Q: The target is an FMN reductase from Hyphomicrobiales, possibly just one domain, with this sequence: MKEPRIVGISGNARRPSKTRALVCTVAERIAQRHGFTVDLFDLVDLGPSVETTREEASKETTRVLEAIEGADALIVGTPVYKGAYAGLLKHLFDLIDPLALKDRPVLLTAVGGGQRHSLIIEHHLRPLFGFFEALTIPTGVYASEQDVADGKVSDTAINARIDHAVDQLGVIIRTEAFRAA

The starting binder is an antibody Fv: VH: DVQLQESGPSLVKPSQTLSLTCSVTGDSIRNYFWSWIRKFPGNRLEYMGYVYYKDNTYYNPSLKSRISITRDTSKNQYYLDLNSVTTEDTATYYCANLMPFYWGQGTLVTVSA VL: DIVLTQSPATLSVTPGNSVSLSCRASQSVRSALHWYQQKSHESPRLLIKFASFLESGIPSRFSGSGSGTDFTLSINSVETEDFGMYFCQQMVNGRVTFGGGTKLEIK

Predicted structure:
Amino acid sequence: MKEPRIVGISGNARRPSKTRALVCTVAERIAQRHGFTVDLFDLVDLGPSVETTREEASKETTRVLEAIEGADALIVGTPVYKGAYAGLLKHLFDLIDPLALKDRPVLLTAVGGGQRHSLIIEHHLRPLFGFFEALTIPTGVYASEQDVADGKVSDTAINARIDHAVDQLGVIIRTEAFRAA
Amino acid sequence: DVQLQESGPSLVKPSQTLSLTCSVTGDSIRNYFWSWIRKFPGNRLEYMGYVYYKDNTYYNPSLKSRISITRDTSKNQYYLDLNSVTTEDTATYYCANLMPFYWGQGTLVTVSA
Amino acid sequence: DIVLTQSPATLSVTPGNSVSLSCRASQSVRSALHWYQQKSHESPRLLIKFASFLESGIPSRFSGSGSGTDFTLSINSVETEDFGMYFCQQMVNGRVTFGGGTKLEIK
């Protein structure tokens, strides 16, 4: 079977980051359960400037945009900022070709300050990828900040939800790899 | 926490089969890739292969005519069989899960007459 | 298969100084490059995953960088417990390979 290109993008602008840790945990689980390698990015990888157009994008930003557009599947993670997804993450996706993510599997994750933000995935991330006509994984993964410590997701229920989301993604990826072959 | 422990003979004669067991505690082996890795004298690491869901396997091509990796999910154990060993198979053998690799303690196996 | 070439083969350092260890891949492994430490008479331990993600419980003096073909493991202010072997590893396309290792020893 041809190895799919899976790209993880975390919406943190600083390191260390609990959002980055959650995306990494999902990437590890994909490797552990399905044997696929994930290419991981965050907003630190864009470099110091924020460009307004695709034509003005730095080499660093262009590399990330091309990785996202070329991916067979995405893992997306955002911190909850002011009740919404990170603004710089939205900006990155504003530069993505509107046709590039059609039918692409997307696993959605978020980290926030409390359980009251758990609907950020359904109210903010899923509609964004709905614009792209992406195949968003039905199981989104929300963690509170206290559930992520020392780069590790400790909660048993959240880890079980990660496993479920990762297995849903695995099914879709294997189906698409079969068709493309 | 997942723990892995190798067991088996420390000395094997040339032309015999080297058989090792990895006992896993702290999680079920049903859903992960379970690997064997060896370290030769001189610190060279060689990935040998894995066993996976529904007993699917991968073997390093340099070993594939001689190697078998199997598992017993009821005992939470998996196994290495390496046929027709020579002195070049003298190494420390590790069991490990696939990515991130968490390694067992290792067991030195010497192949000599 | 993707060949991982580590350099230098041996690195002598006085405790308190900083060092960098190199791993070069024969073709791109993107960000999927992992680092292990193996001290004398111990099993390898995961230090860095996905080129730059520090494993839980590993001291912050360890860091990783790079992507594509050129990767670096950095140890800021080496401590006596850090001496031993360091290996890089990749598994692109399900094909696991290891680098030849770098021995970190006291100067």

Where does it sit?

A: It covers the target helix running through C24, E28, Q32 and R33, the following loop, and the strand carrying D39 and L40, with outlying contacts at E3 and D150. Residues prefixed H: or L: belong to the binder's heavy or light chain, numbered sequentially along each, and unprefixed residues are the target's. All structures and outcomes here are computed predictions, with nothing measured.

Q: What does L:K49E do?

A: The variant is a far poorer predicted binder, and the starting design stays. This framework lysine lies against C24 and forms a salt bridge with E28. With glutamate, no reliable pose emerges, probably because attraction becomes repulsion where L:E55 already crowds E28 with negative charge.

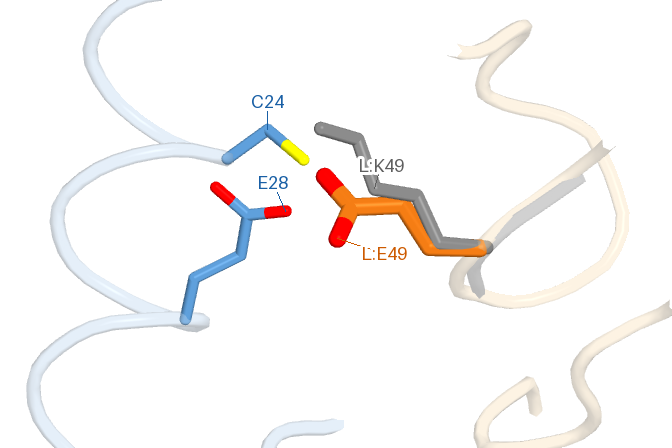
L:K49E beside C24 and E28, overlaid on the earlier pose, with the old side chain gray, the new one orange and target residues blue. Throughout, dashed lines are the polar contacts of just the one model drawn; the text follows the consensus of the predictions, so the two can differ.

Q: And H:Y53R, in CDR-H2?

A: It ranks better and becomes the current lead. The tyrosine has no consistent contact, and the arginine sits near the like-charged R174, which hardly explains a gain. The benefit may be indirect: H:F33 adds a backbone hydrogen bond with Q32 and contact with R33, and H:D1 pairs with K152, although H:M99 leaves A31.

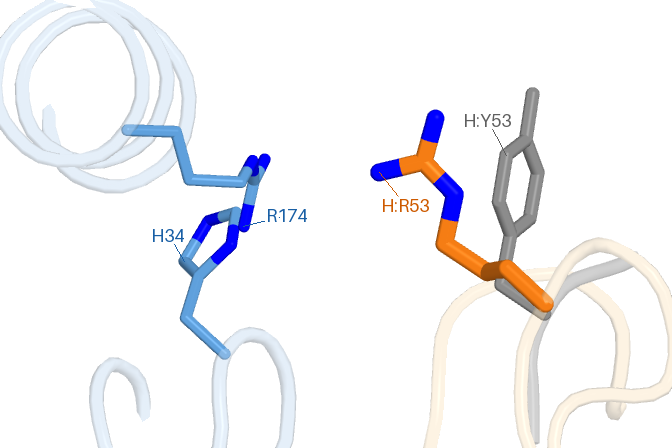
H:Y53R with H34 and R174.

Q: What about H:N31W, L:R30E and L:F53Q together?

A: The modelled interface deteriorates sharply, so none is kept. Beforehand, H:N31 only grazes Q32 and R33, L:R30 rests against R5 and D39, and L:F53 covers R20, C24 and L40. The variant has no dependable pose. Added bulk, an acid near D39 or lost hydrophobic cover could each be responsible.

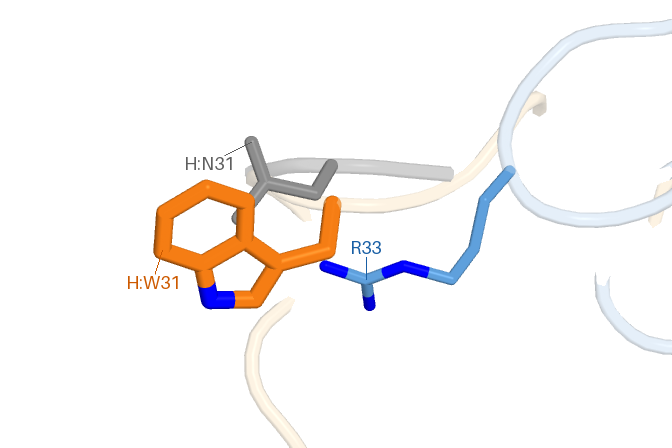
H:N31W near R33, overlaid on the earlier pose.

Q: How does H:Y32I fare, in CDR-H1?

A: It ranks about the same, and the current lead stands. Tyrosine touches Q32 and R33 and hydrogen-bonds to R33, while isoleucine keeps only the Q32 contact. That hydrogen bond appears dispensable.

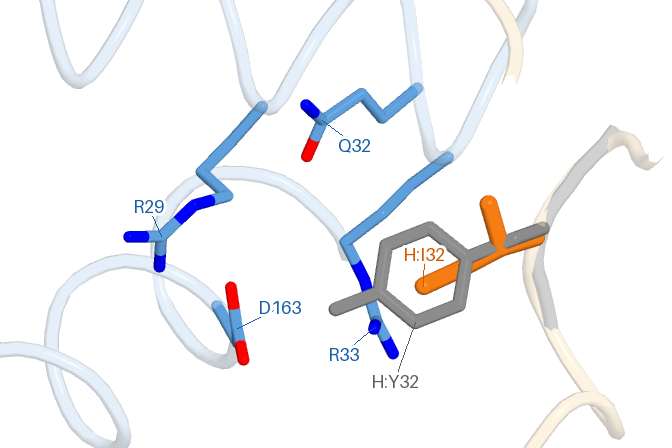
H:Y32I with R29, Q32, R33 and D163.

Q: And H:Y32D?

A: The ranking again holds level, so tyrosine stays. Aspartate keeps the Q32 contact and makes a salt bridge with R33. Nearby residues add contacts with both, while L:G94 loses a hydrogen bond to E3. Complementary charge brings no net advantage here.

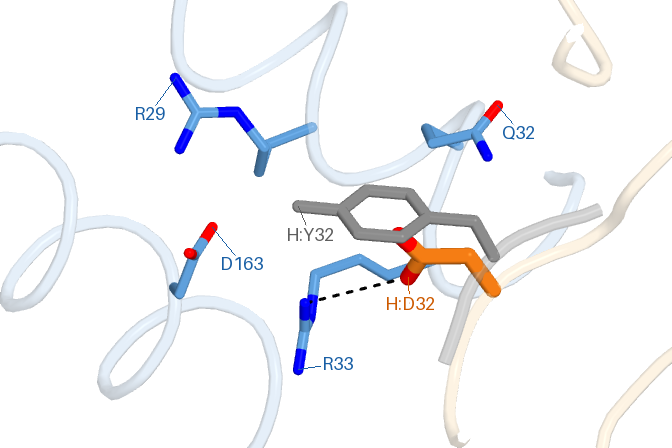
H:Y32D with R29, Q32, R33 and D163.

Q: What comes of combining H:F33I, H:L98F and L:A32S?

A: The modelled interface improves, and all three enter the current lead. H:I33 retains the backbone bond with Q32 and contact with H34, but gives up R33 and G35. In CDR-H3, H:F98 settles against G35, which leucine only brushes; glycine's lack of a side chain may leave room for the ring. L:S32 adds a hydrogen bond to its existing T37 contact. H:M99 also gains contact with E28, A31 and Q32, as H:P100 leaves E28. This variant cannot show which change matters most.

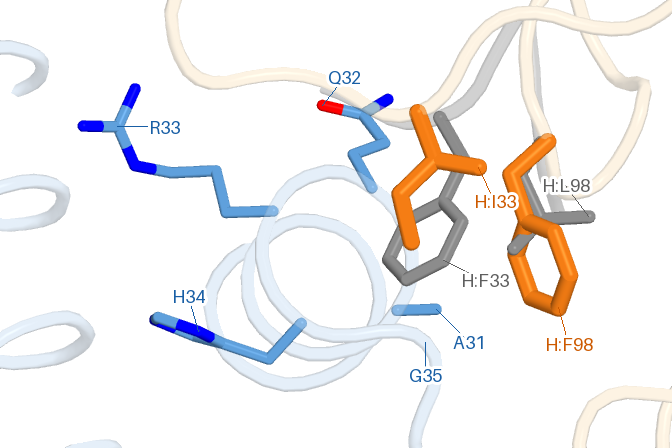
H:F33I and H:L98F with A31, Q32, R33, H34 and G35.

Q: What happens with L:N93K, in CDR-L3?

A: The prediction is essentially unchanged, and asparagine remains. Both residues hydrogen-bond to E3 through their own backbone. Lysine swaps a second hydrogen bond for simple contact and forms no salt bridge, while H:M99 loses E28 and L:M91 loses A31.

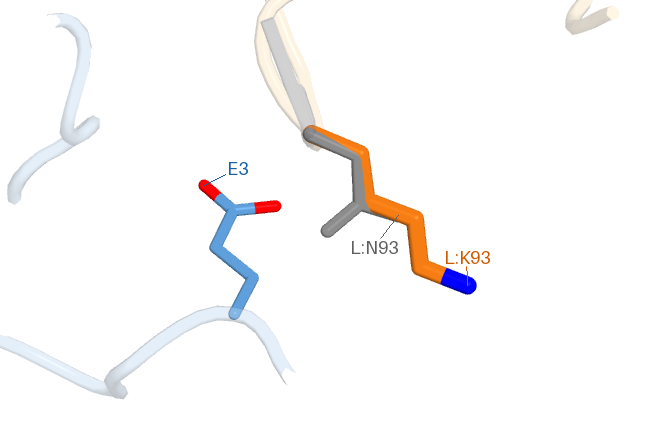
L:N93K beside E3.

Q: And H:F101S, in CDR-H3?

A: This is a better predicted binder and takes over as the current lead. Phenylalanine merely leans on E28, whereas serine hydrogen-bonds to both E28 and Q32. A small hydroxyl plausibly suits these polar side chains better than a ring. Meanwhile H:F98 gains contact with A31, and H:M99 loses some with A31 and Q32.

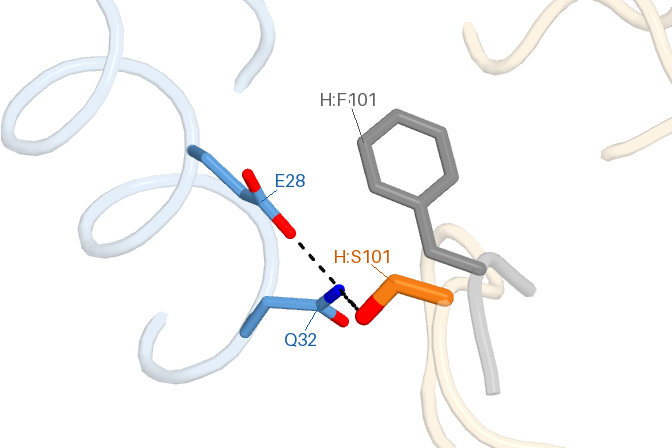
H:F101S with E28 and Q32.

Q: How about H:N31K, H:Y32L and H:I33T at once?

A: The variant ranks worse and is set aside. Lysine brings positive charge against R33, which asparagine scarcely touches. Leucine keeps contact with R33 but loses tyrosine's contacts with R29 and Q32 and its hydrogen bonds to R33 and D163. Threonine preserves the backbone bond with Q32 but loses isoleucine's contact with R33 and H34. The H:S101 bond to E28 also goes. Repulsion and thinner packing are plausible causes, though no single change can be blamed.

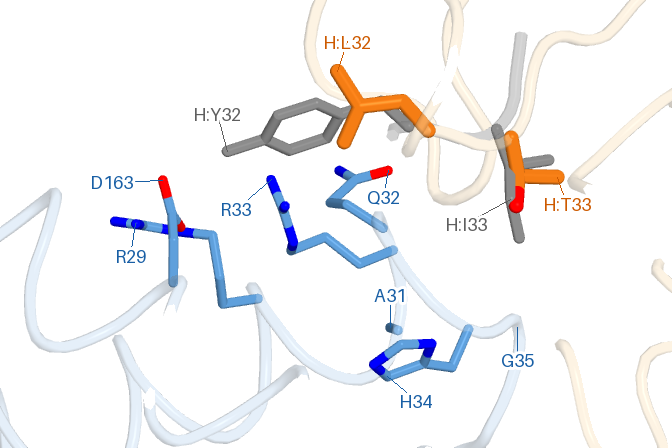
H:I33T and H:Y32L with the target's R29, A31 to G35, and D163.

Q: What does L:F53L do, in CDR-L2?

A: It ranks on a par with the current lead and is not adopted. Leucine still covers R20 and C24 but no longer reaches L40, suggesting that a smaller hydrophobic side chain suffices.

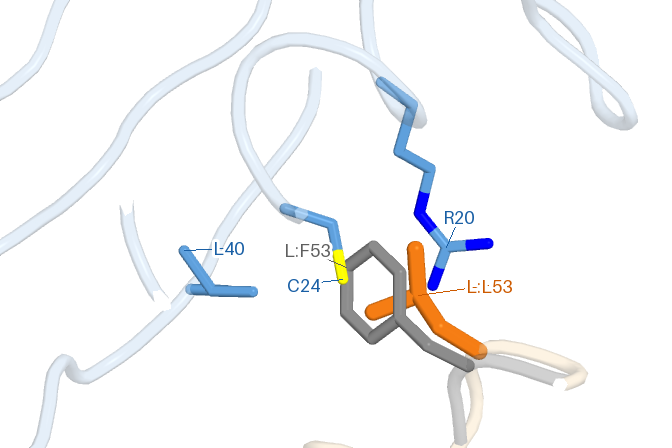
L:F53L with R20, C24 and L40.

Q: And H:Y32F?

A: The modelled interface holds steady, and tyrosine stays. The ring still meets R29, Q32 and R33, but removing the hydroxyl removes the hydrogen bonds to R33 and D163. They seem to contribute little.

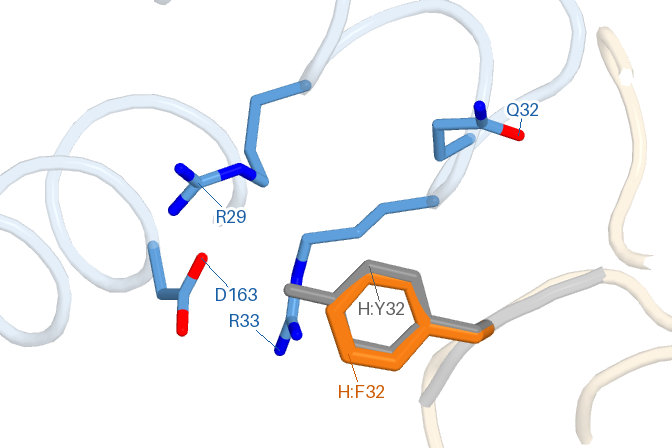
H:Y32F with R29, Q32, R33 and D163.

Q: What about H:M99L?

A: There is no real difference in rank, so methionine remains. Leucine reproduces both the contact with E28 and the bond to Q32, which comes from the binder's backbone and needs no particular side chain.

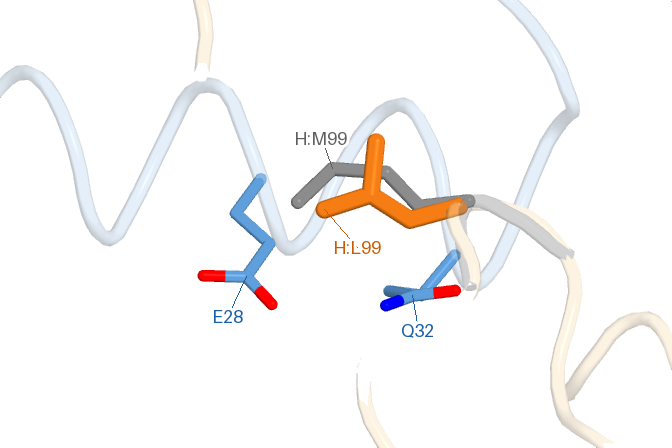
H:M99L with E28 and Q32.

Q: How does L:N93A fare?

A: It is a comparable predicted binder and is not carried forward. Alanine keeps the backbone bond and contact with E3, although H:S101 loses its bond to E28. As with lysine, the main chain appears to do the work here.

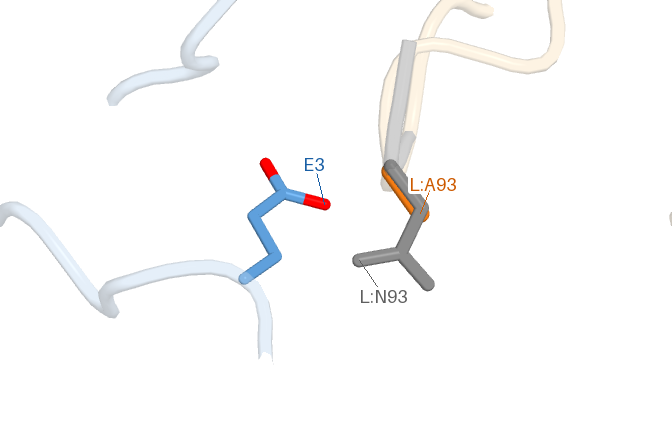
L:N93A beside E3.

Q: And its neighbour, L:V92L?

A: The ranking hardly moves, and valine stays. Valine just skims E3, and leucine skims E3 and T37, so the position looks peripheral. Elsewhere L:R30 gains a salt bridge with D39 and L:G94 a bond to E3, while L:S31 loses its bond to L40.

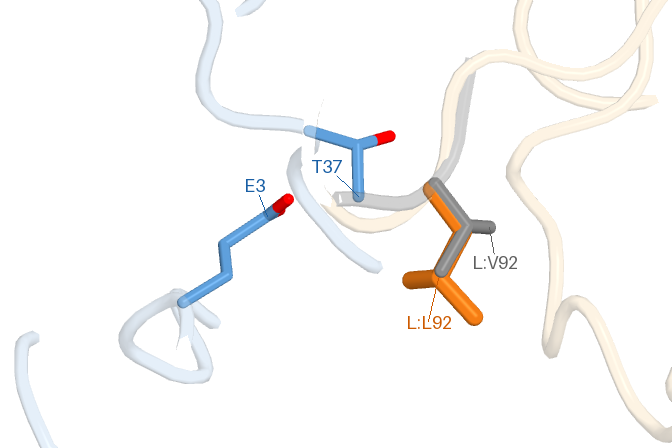
L:V92L with E3 and T37.

Q: What does L:S31M do, in CDR-L1?

A: The modelled interface comes out about even, leaving the current lead in place. Serine hydrogen-bonds to D39 and the L40 backbone, whereas methionine lies along D39, L40 and F41. L:R30 gains salt bridges with E3 and D39, and L:S67 bonds to R63. The new contacts may offset the lost ones.

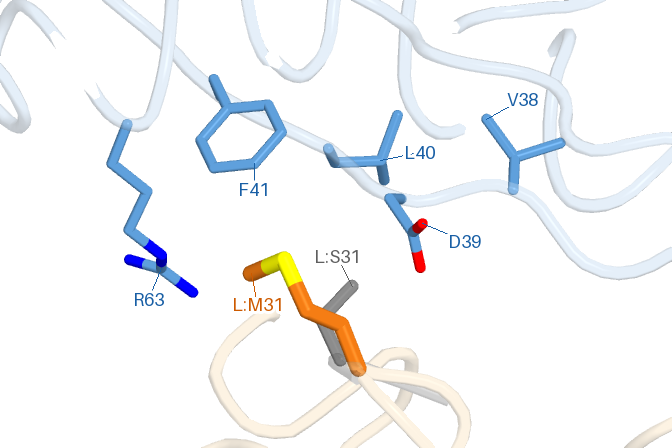
L:S31M with V38, D39, L40, F41 and R63.

Q: And the reversion L:S32A?

A: It ranks much the same, and serine is retained. Alanine still touches T37 without the hydrogen bond. This suggests that the earlier triple change owes its gain mainly to H:F33I, H:L98F or both.

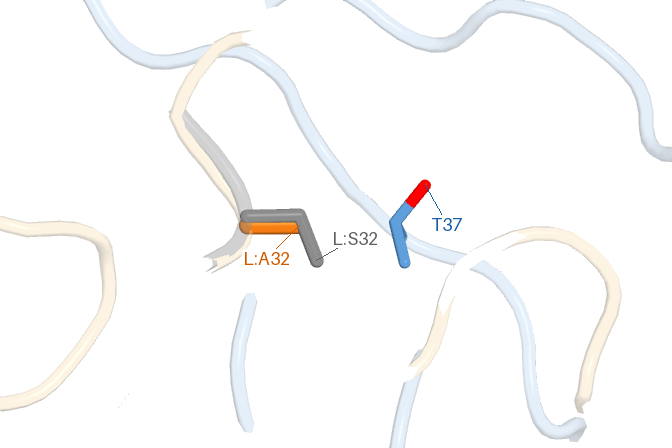
L:S32A beside T37.

Q: Which design is best overall?

A: The one carrying H:F33I, H:Y53R, H:L98F, H:F101S and L:A32S. It is a far better predicted binder than the start, with a confidently modelled interface: VH: DVQLQESGPSLVKPSQTLSLTCSVTGDSIRNYIWSWIRKFPGNRLEYMGYVYRKDNTYYNPSLKSRISITRDTSKNQYYLDLNSVTTEDTATYYCANFMPSYWGQGTLVTVSA VL: DIVLTQSPATLSVTPGNSVSLSCRASQSVRSSLHWYQQKSHESPRLLIKFASFLESGIPSRFSGSGSGTDFTLSINSVETEDFGMYFCQQMVNGRVTFGGGTKLEIK

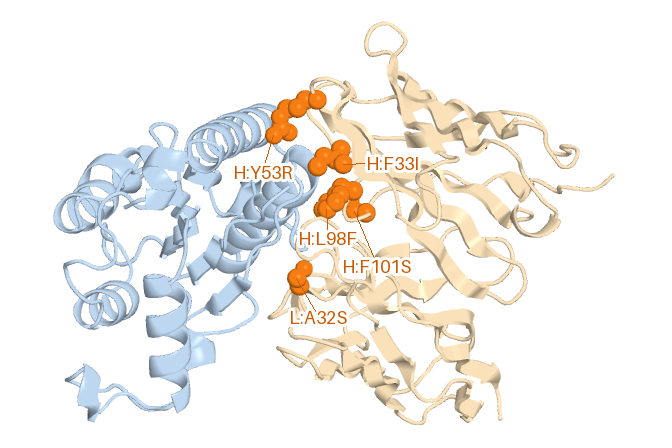
The final complex, with the target pale blue, the binder pale orange and side chains that differ from the start as orange spheres.

Q: What does this target want from a binder?

A: The predictions favor polar partners for E28 and Q32: a positive L:K49, a small hydroxyl at H:101, and backbone bonds to Q32 from H:I33, H:F98 and H:M99. They favor hydrophobic cover alongside, with L:F50 and L:F53 over C24 and L40, and the pairing of H:I33 against H34 with H:F98 over A31 and G35. Arginine is preferred to tyrosine at H:53, perhaps because it reaches H34 and the R33 backbone in the final model.

H:32, H:99, L:31, L:32, L:92 and L:93 tolerate the single changes tried, as does L:53 with leucine, and a new contact alone does not ensure a better rank. The clearest thing to avoid is an acid at L:49, facing E28. Positive charge against R33, thinner packing around H34, bulk at H:31, an acid at L:30 and a polar L:53 also call for caution, though the evidence against them comes only from combined changes.